Mutations in a nanobody modelled against a Campylobacteraceae cation transporter

The binder covers a mostly helical surface of a cation transporter from Campylobacteraceae, represented here by what may be a single domain. One side presents K6, L9, R10, S13 and Y14, with E36 nearby. The other runs from L91 and L92 through the G94–N96 loop to A97, D98 and V101. All structures and changes in binding described here come from computation, and none has been measured.

Target sequence: MEITTKDVLRVISYCSLIHHINGRLRVRVSPSIKKELNGFSKAEIESYGHEIKSAIENFSGIKNVKVNKKVASVTIEYDSEILPKSFWDDLLNGKNADEAVVKFNQLIKESA

Starting nanobody sequence: EVQLVESGGGLVQAGGSLRLSCVASGITDGLFIMAWYRQPPGNERDWVATIQVAGTNYADSVKGRFTVSRDNAKNTLYLQMNSLEPEDTATYYCWDALNQIWGQGTLVTVSS

Numbering is sequential along each chain and follows no antibody scheme. Mutations always refer to the binder. Each trial modifies the running best, initially the starting design, and is compared with it.

In trial 1, the interface after I33K is predicted to be far less stable. Binder I33, in CDR1, rests against target S13, whereas the lysine variant cannot be placed reliably. A charge may be costly in this largely uncharged part of the site.

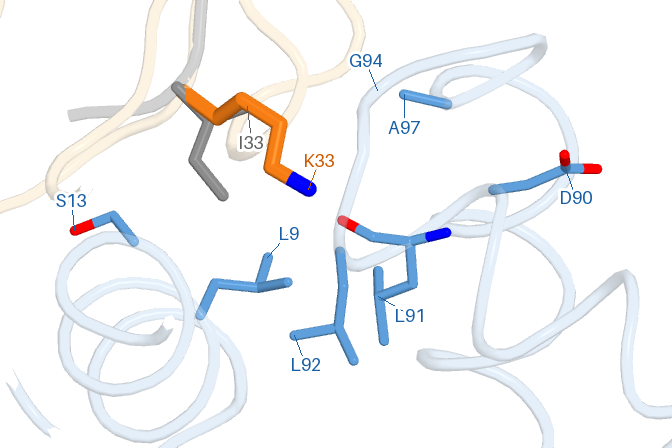
I33K near target L9, S13 and A97, with the old side chain gray, the new one orange and target residues blue. These views use one predicted model apiece and draw its polar contacts as dashes; the description keeps to bonds found in a majority of the models.

For the D29H/V53T/A54K/A97P variant of trial 2, predicted affinity falls. Histidine in CDR1 gives up the salt bridge to target K6. In CDR2, both backbone-to-backbone hydrogen bonds with target S13 disappear, although threonine and lysine form other hydrogen bonds. Proline meets target D98 and V101, and the pose shifts. The lost anchors may outweigh the gains.

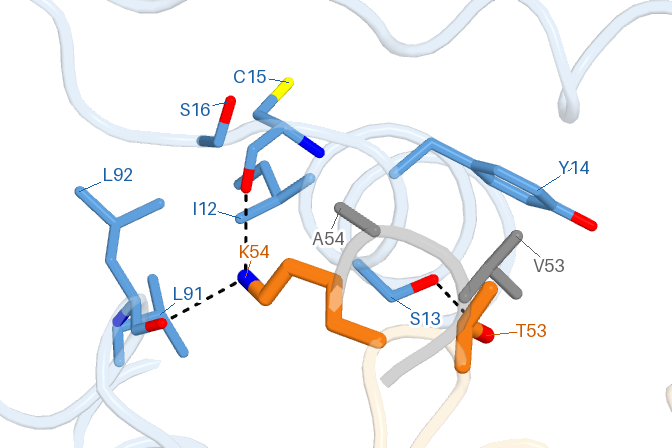
A54K and V53T near target S13, Y14, C15 and L92.

With F32Q/I33T/A54N/L98M in place, in trial 3, the binder is expected to bind far more loosely. Glutamine hydrogen-bonds to target E36 but loses the ring's contacts with R10 and Y14. Threonine and asparagine only graze the target, and methionine trades its K6 and L9 for R10. The backbone pairing with target S13 again breaks, suggesting a widely loosened fit.

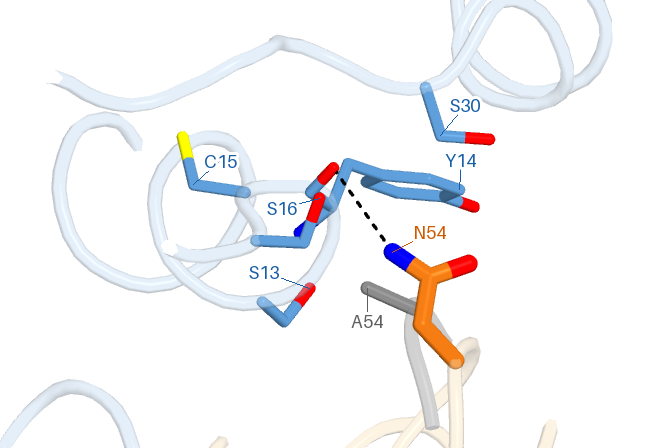
A54N near target S13, Y14, C15 and S16.

Trial 4 considers W95M/L98D/N99E/Q100N, which is predicted to worsen binding greatly. These CDR3 mutations remove the tryptophan covering target A97, D98 and V101 and the leucine against its K6 and L9. No dependable pose emerges, so the loss of nonpolar surface is only a possible cause.

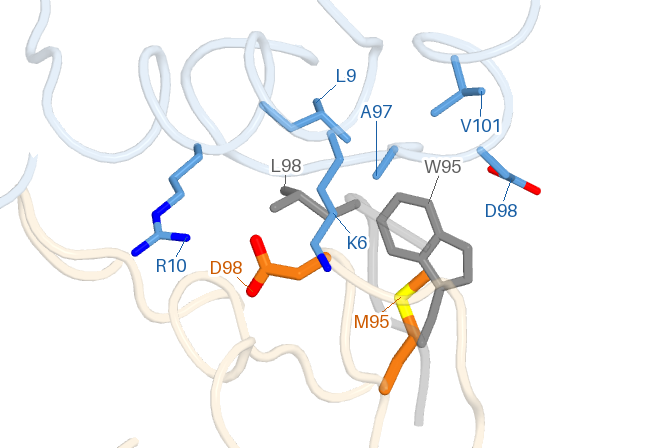
W95M and L98D near target K6, L9, A97, D98 and V101.

Following A54G/N57P/A97F/L98F, in trial 5, computed affinity decreases sharply, and the binding geometry is uncertain. Proline cannot reproduce the side-chain hydrogen bond from binder N57 to the backbone of target N93. Glycine may loosen CDR2, and two rings may crowd CDR3 near target L9.

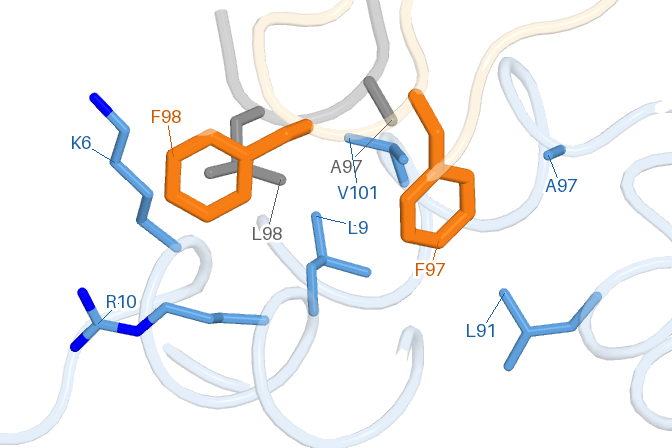
L98F and A97F near target K6, L9, R10 and V101.

In trial 6, the modelled interface after T50R is less stable. The CDR2 threonine sits against target G94 and hydrogen-bonds to its backbone, while arginine engages N93 instead. The pose shifts, and binder Y37 loses a hydrogen bond to target D98. A long side chain probably prevents close approach to this loop.

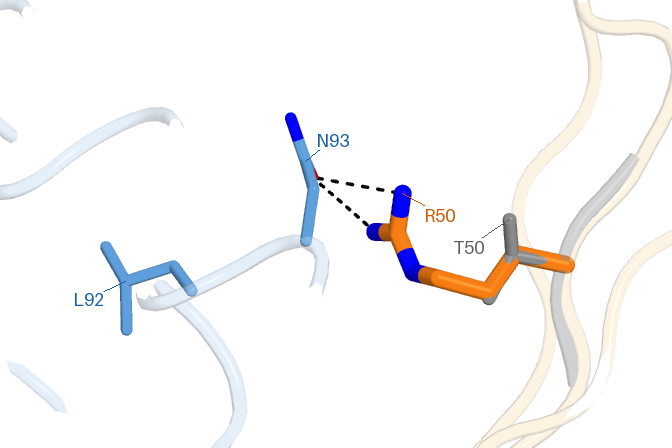
T50R near target L92 and N93.

For the L98F variant of trial 7, predicted affinity falls steeply. Leucine contacts target K6 and L9, but phenylalanine retains only K6. Binder I33 gains contacts, while the salt bridge from binder D29 to target K6 is lost. The rigid ring apparently disturbs the surrounding fit.

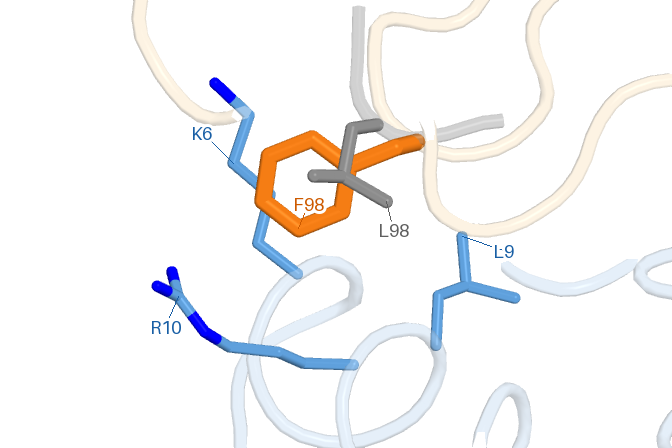
L98F near target K6, L9 and R10.

With Q52F in place, in trial 8, the binder is predicted to bind more tightly. The CDR2 glutamine touches target S13 and hydrogen-bonds to the backbone of L92. Phenylalanine spreads across target S13, L92, N93 and G94, and binder I33 now reaches target L9. Broader packing plausibly repays the lost hydrogen bond. This variant becomes the running best.

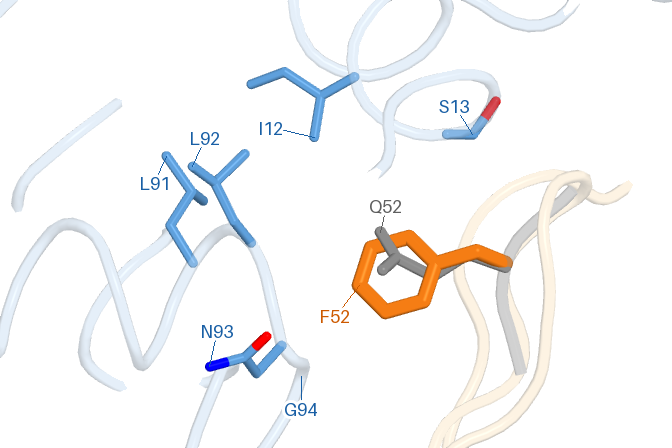
Q52F near target S13, L92, N93 and G94.

Trial 9 considers L98D, which is expected to worsen binding greatly. Aspartate forms a salt bridge with target R10 but abandons L9, and binder N99 loses its hydrogen bond to target K6. Even beside two basic residues, charge seems a poor exchange for leucine's nonpolar contact.

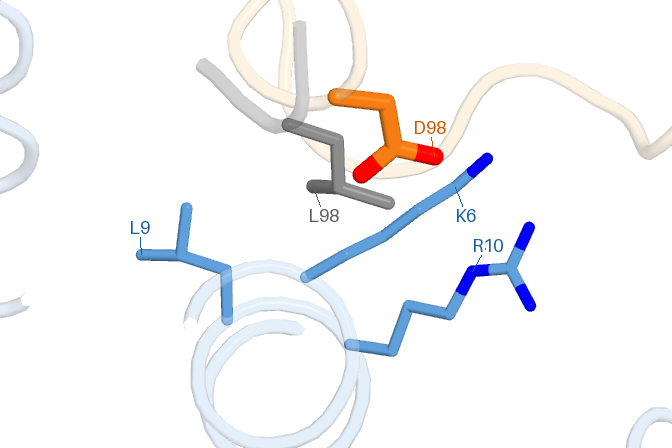
L98D near target K6, L9 and R10.

Following T50S/F52W/L98F/N99T, in trial 10, predicted affinity decreases sharply. Serine preserves the contacts with target G94. Tryptophan hydrogen-bonds to the backbone of target C15 but leaves L92 and G94. Phenylalanine touches target L9 and R10, and neither it nor threonine holds K6. L98F is already unfavorable alone and may contribute here.

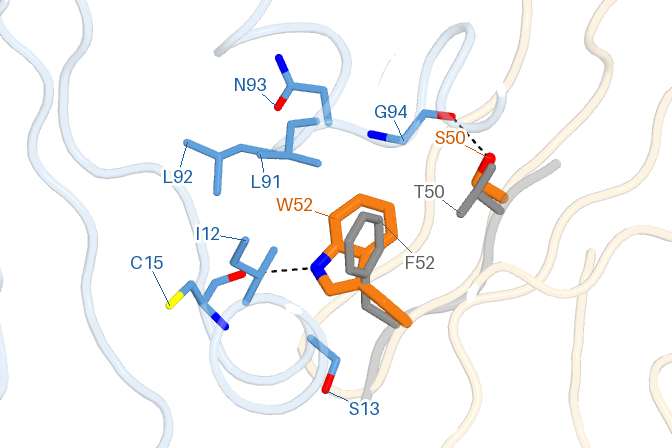
F52W and T50S near target S13, C15, L92, N93 and G94.

In trial 11, the interface after I33V is predicted to be less stable. Valine, one carbon shorter, keeps target S13 but no longer reaches L9. Despite small gains elsewhere, this suggests that the position benefits from enough nonpolar bulk to span both.

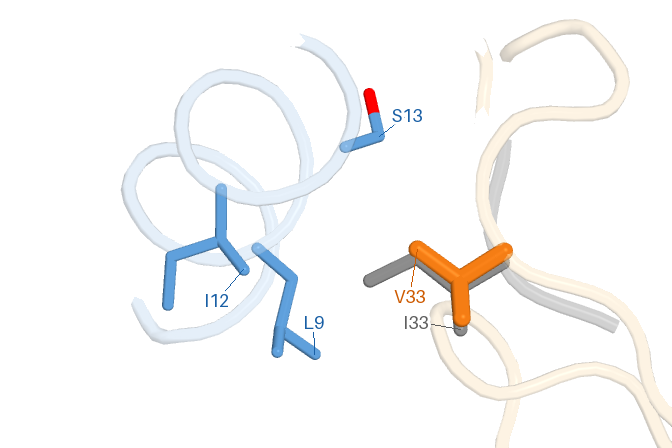
I33V near target L9, I12 and S13.

For the F32D/F52H/V53F/W95L variant of trial 12, computed affinity falls steeply, and no reliable complex is obtained. Three aromatic contacts change together: binder F32 by target R10 and Y14, binder F52 by target L92–G94, and binder W95 by target A97, D98 and V101. A ring also replaces the valine against target S13. Their separate effects cannot be resolved.

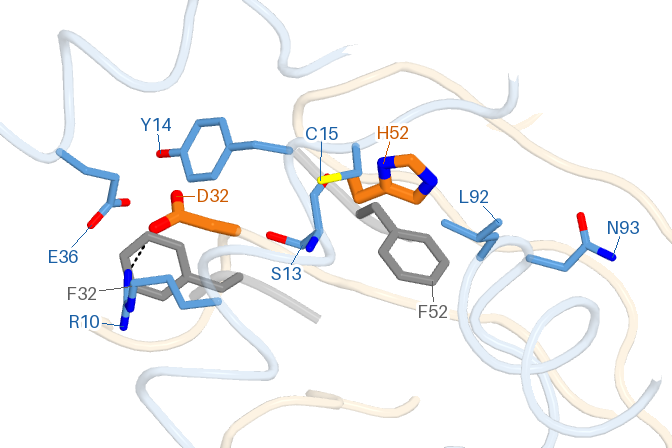
F52H and F32D near target R10, S13, Y14, L92 and N93.

With D29E/F32Y/F52P/A97L in place, in trial 13, the binder is expected to bind far more loosely, and its position is unresolved. Glutamate lengthens the acid that now pairs with target K6 and R10, while tyrosine and leucine add bulk. Proline removes the ring over target L92–G94 and may distort CDR2, although nothing isolates its effect.

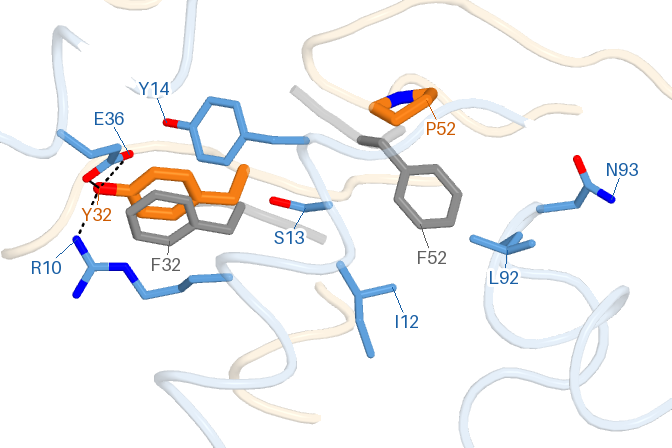
F32Y and F52P near target R10, S13, Y14, E36 and L92.

Trial 14 considers F32E/I33F/A54V/Q100S, which is predicted to improve binding. Glutamate replaces aromatic packing with a salt bridge to target R10 and a hydrogen bond to Y14, despite lying near the like charge of E36. Phenylalanine keeps target L9 and S13 and adds A97. Valine preserves the backbone bond to target S13, while serine mostly withdraws from V101. The CDR1 pair plausibly supplies the gain, though neither mutation is tested alone. All four enter the running best.

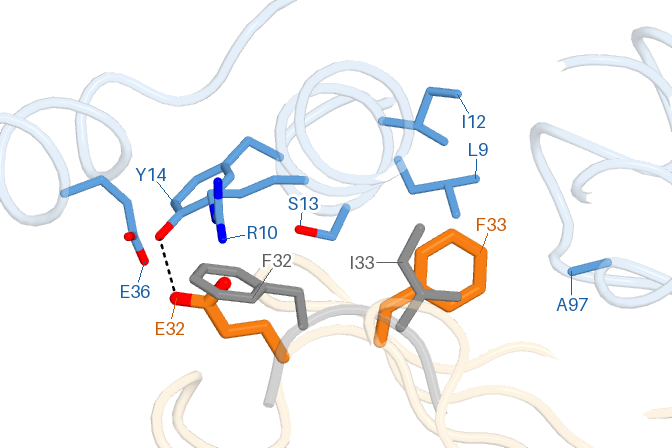
F32E and I33F near target L9, R10, S13, Y14, E36 and A97.

Following S100D, in trial 15, predicted affinity is roughly maintained. Serine and aspartate both merely brush target V101, so this CDR3 position probably contributes little with either. The running best keeps serine.

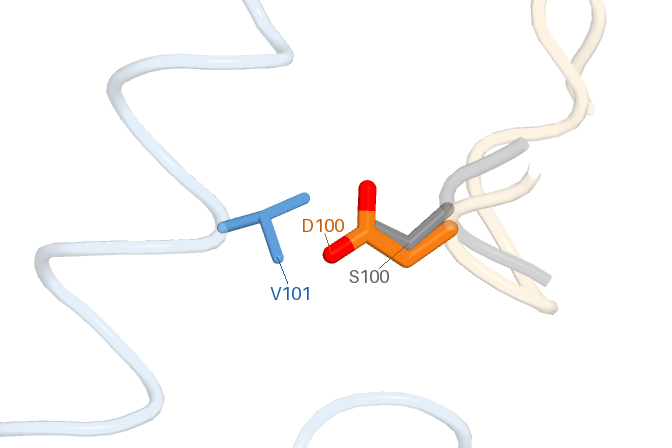
S100D near target V101.

In trial 16, the modelled interface after F33L/F52W/N57R/N99S is far less stable. Leucine loses target L9 and A97, tryptophan loses L92 and N93, and arginine loses the hydrogen bond to the N93 backbone. Serine makes no lasting contact. Binder V53 also loses its backbone bond to target S13, suggesting a poorer fit across the center of the site.

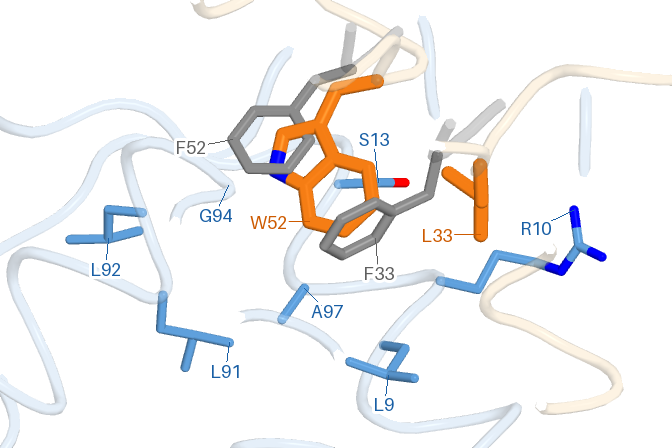
F52W and F33L near target L9, S13, L92, G94 and A97.

The overall best is the trial 14 design, F32E/I33F/Q52F/A54V/Q100S relative to the start. It is predicted to bind far better than the starting nanobody, with a confidently modelled interface.

Final nanobody sequence: EVQLVESGGGLVQAGGSLRLSCVASGITDGLEFMAWYRQPPGNERDWVATIFVVGTNYADSVKGRFTVSRDNAKNTLYLQMNSLEPEDTATYYCWDALNSIWGQGTLVTVSS

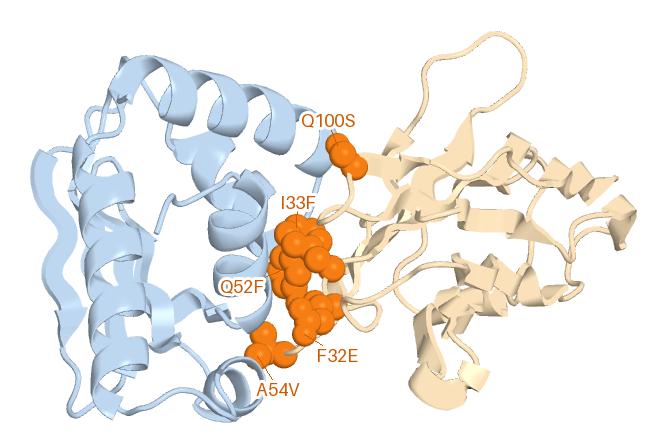
The final complex, with the target pale blue, the binder pale orange and side chains that differ from the start as orange spheres.

The predictions favor nonpolar coverage of the center of this site: binder F52 over target S13 and L92–G94, a large hydrophobic residue at binder 33 reaching target L9, and leucine at binder 98 against target K6, L9 and R10. The best design also places acids at binder 29 and 32 opposite the target's basic K6 and R10. It retains the backbone pairing of binder 53 and 54 with target S13, small T50 and framework W47 at target G94, N57 at target N93, and Y37, W95 and W102 around target D98. Binder 100 accepts serine or aspartate. The predictions disfavor lysine or valine at binder 33, arginine at 50, and phenylalanine or aspartate at 98. Tryptophan at 52 is also suspect, though it is tested only in combination.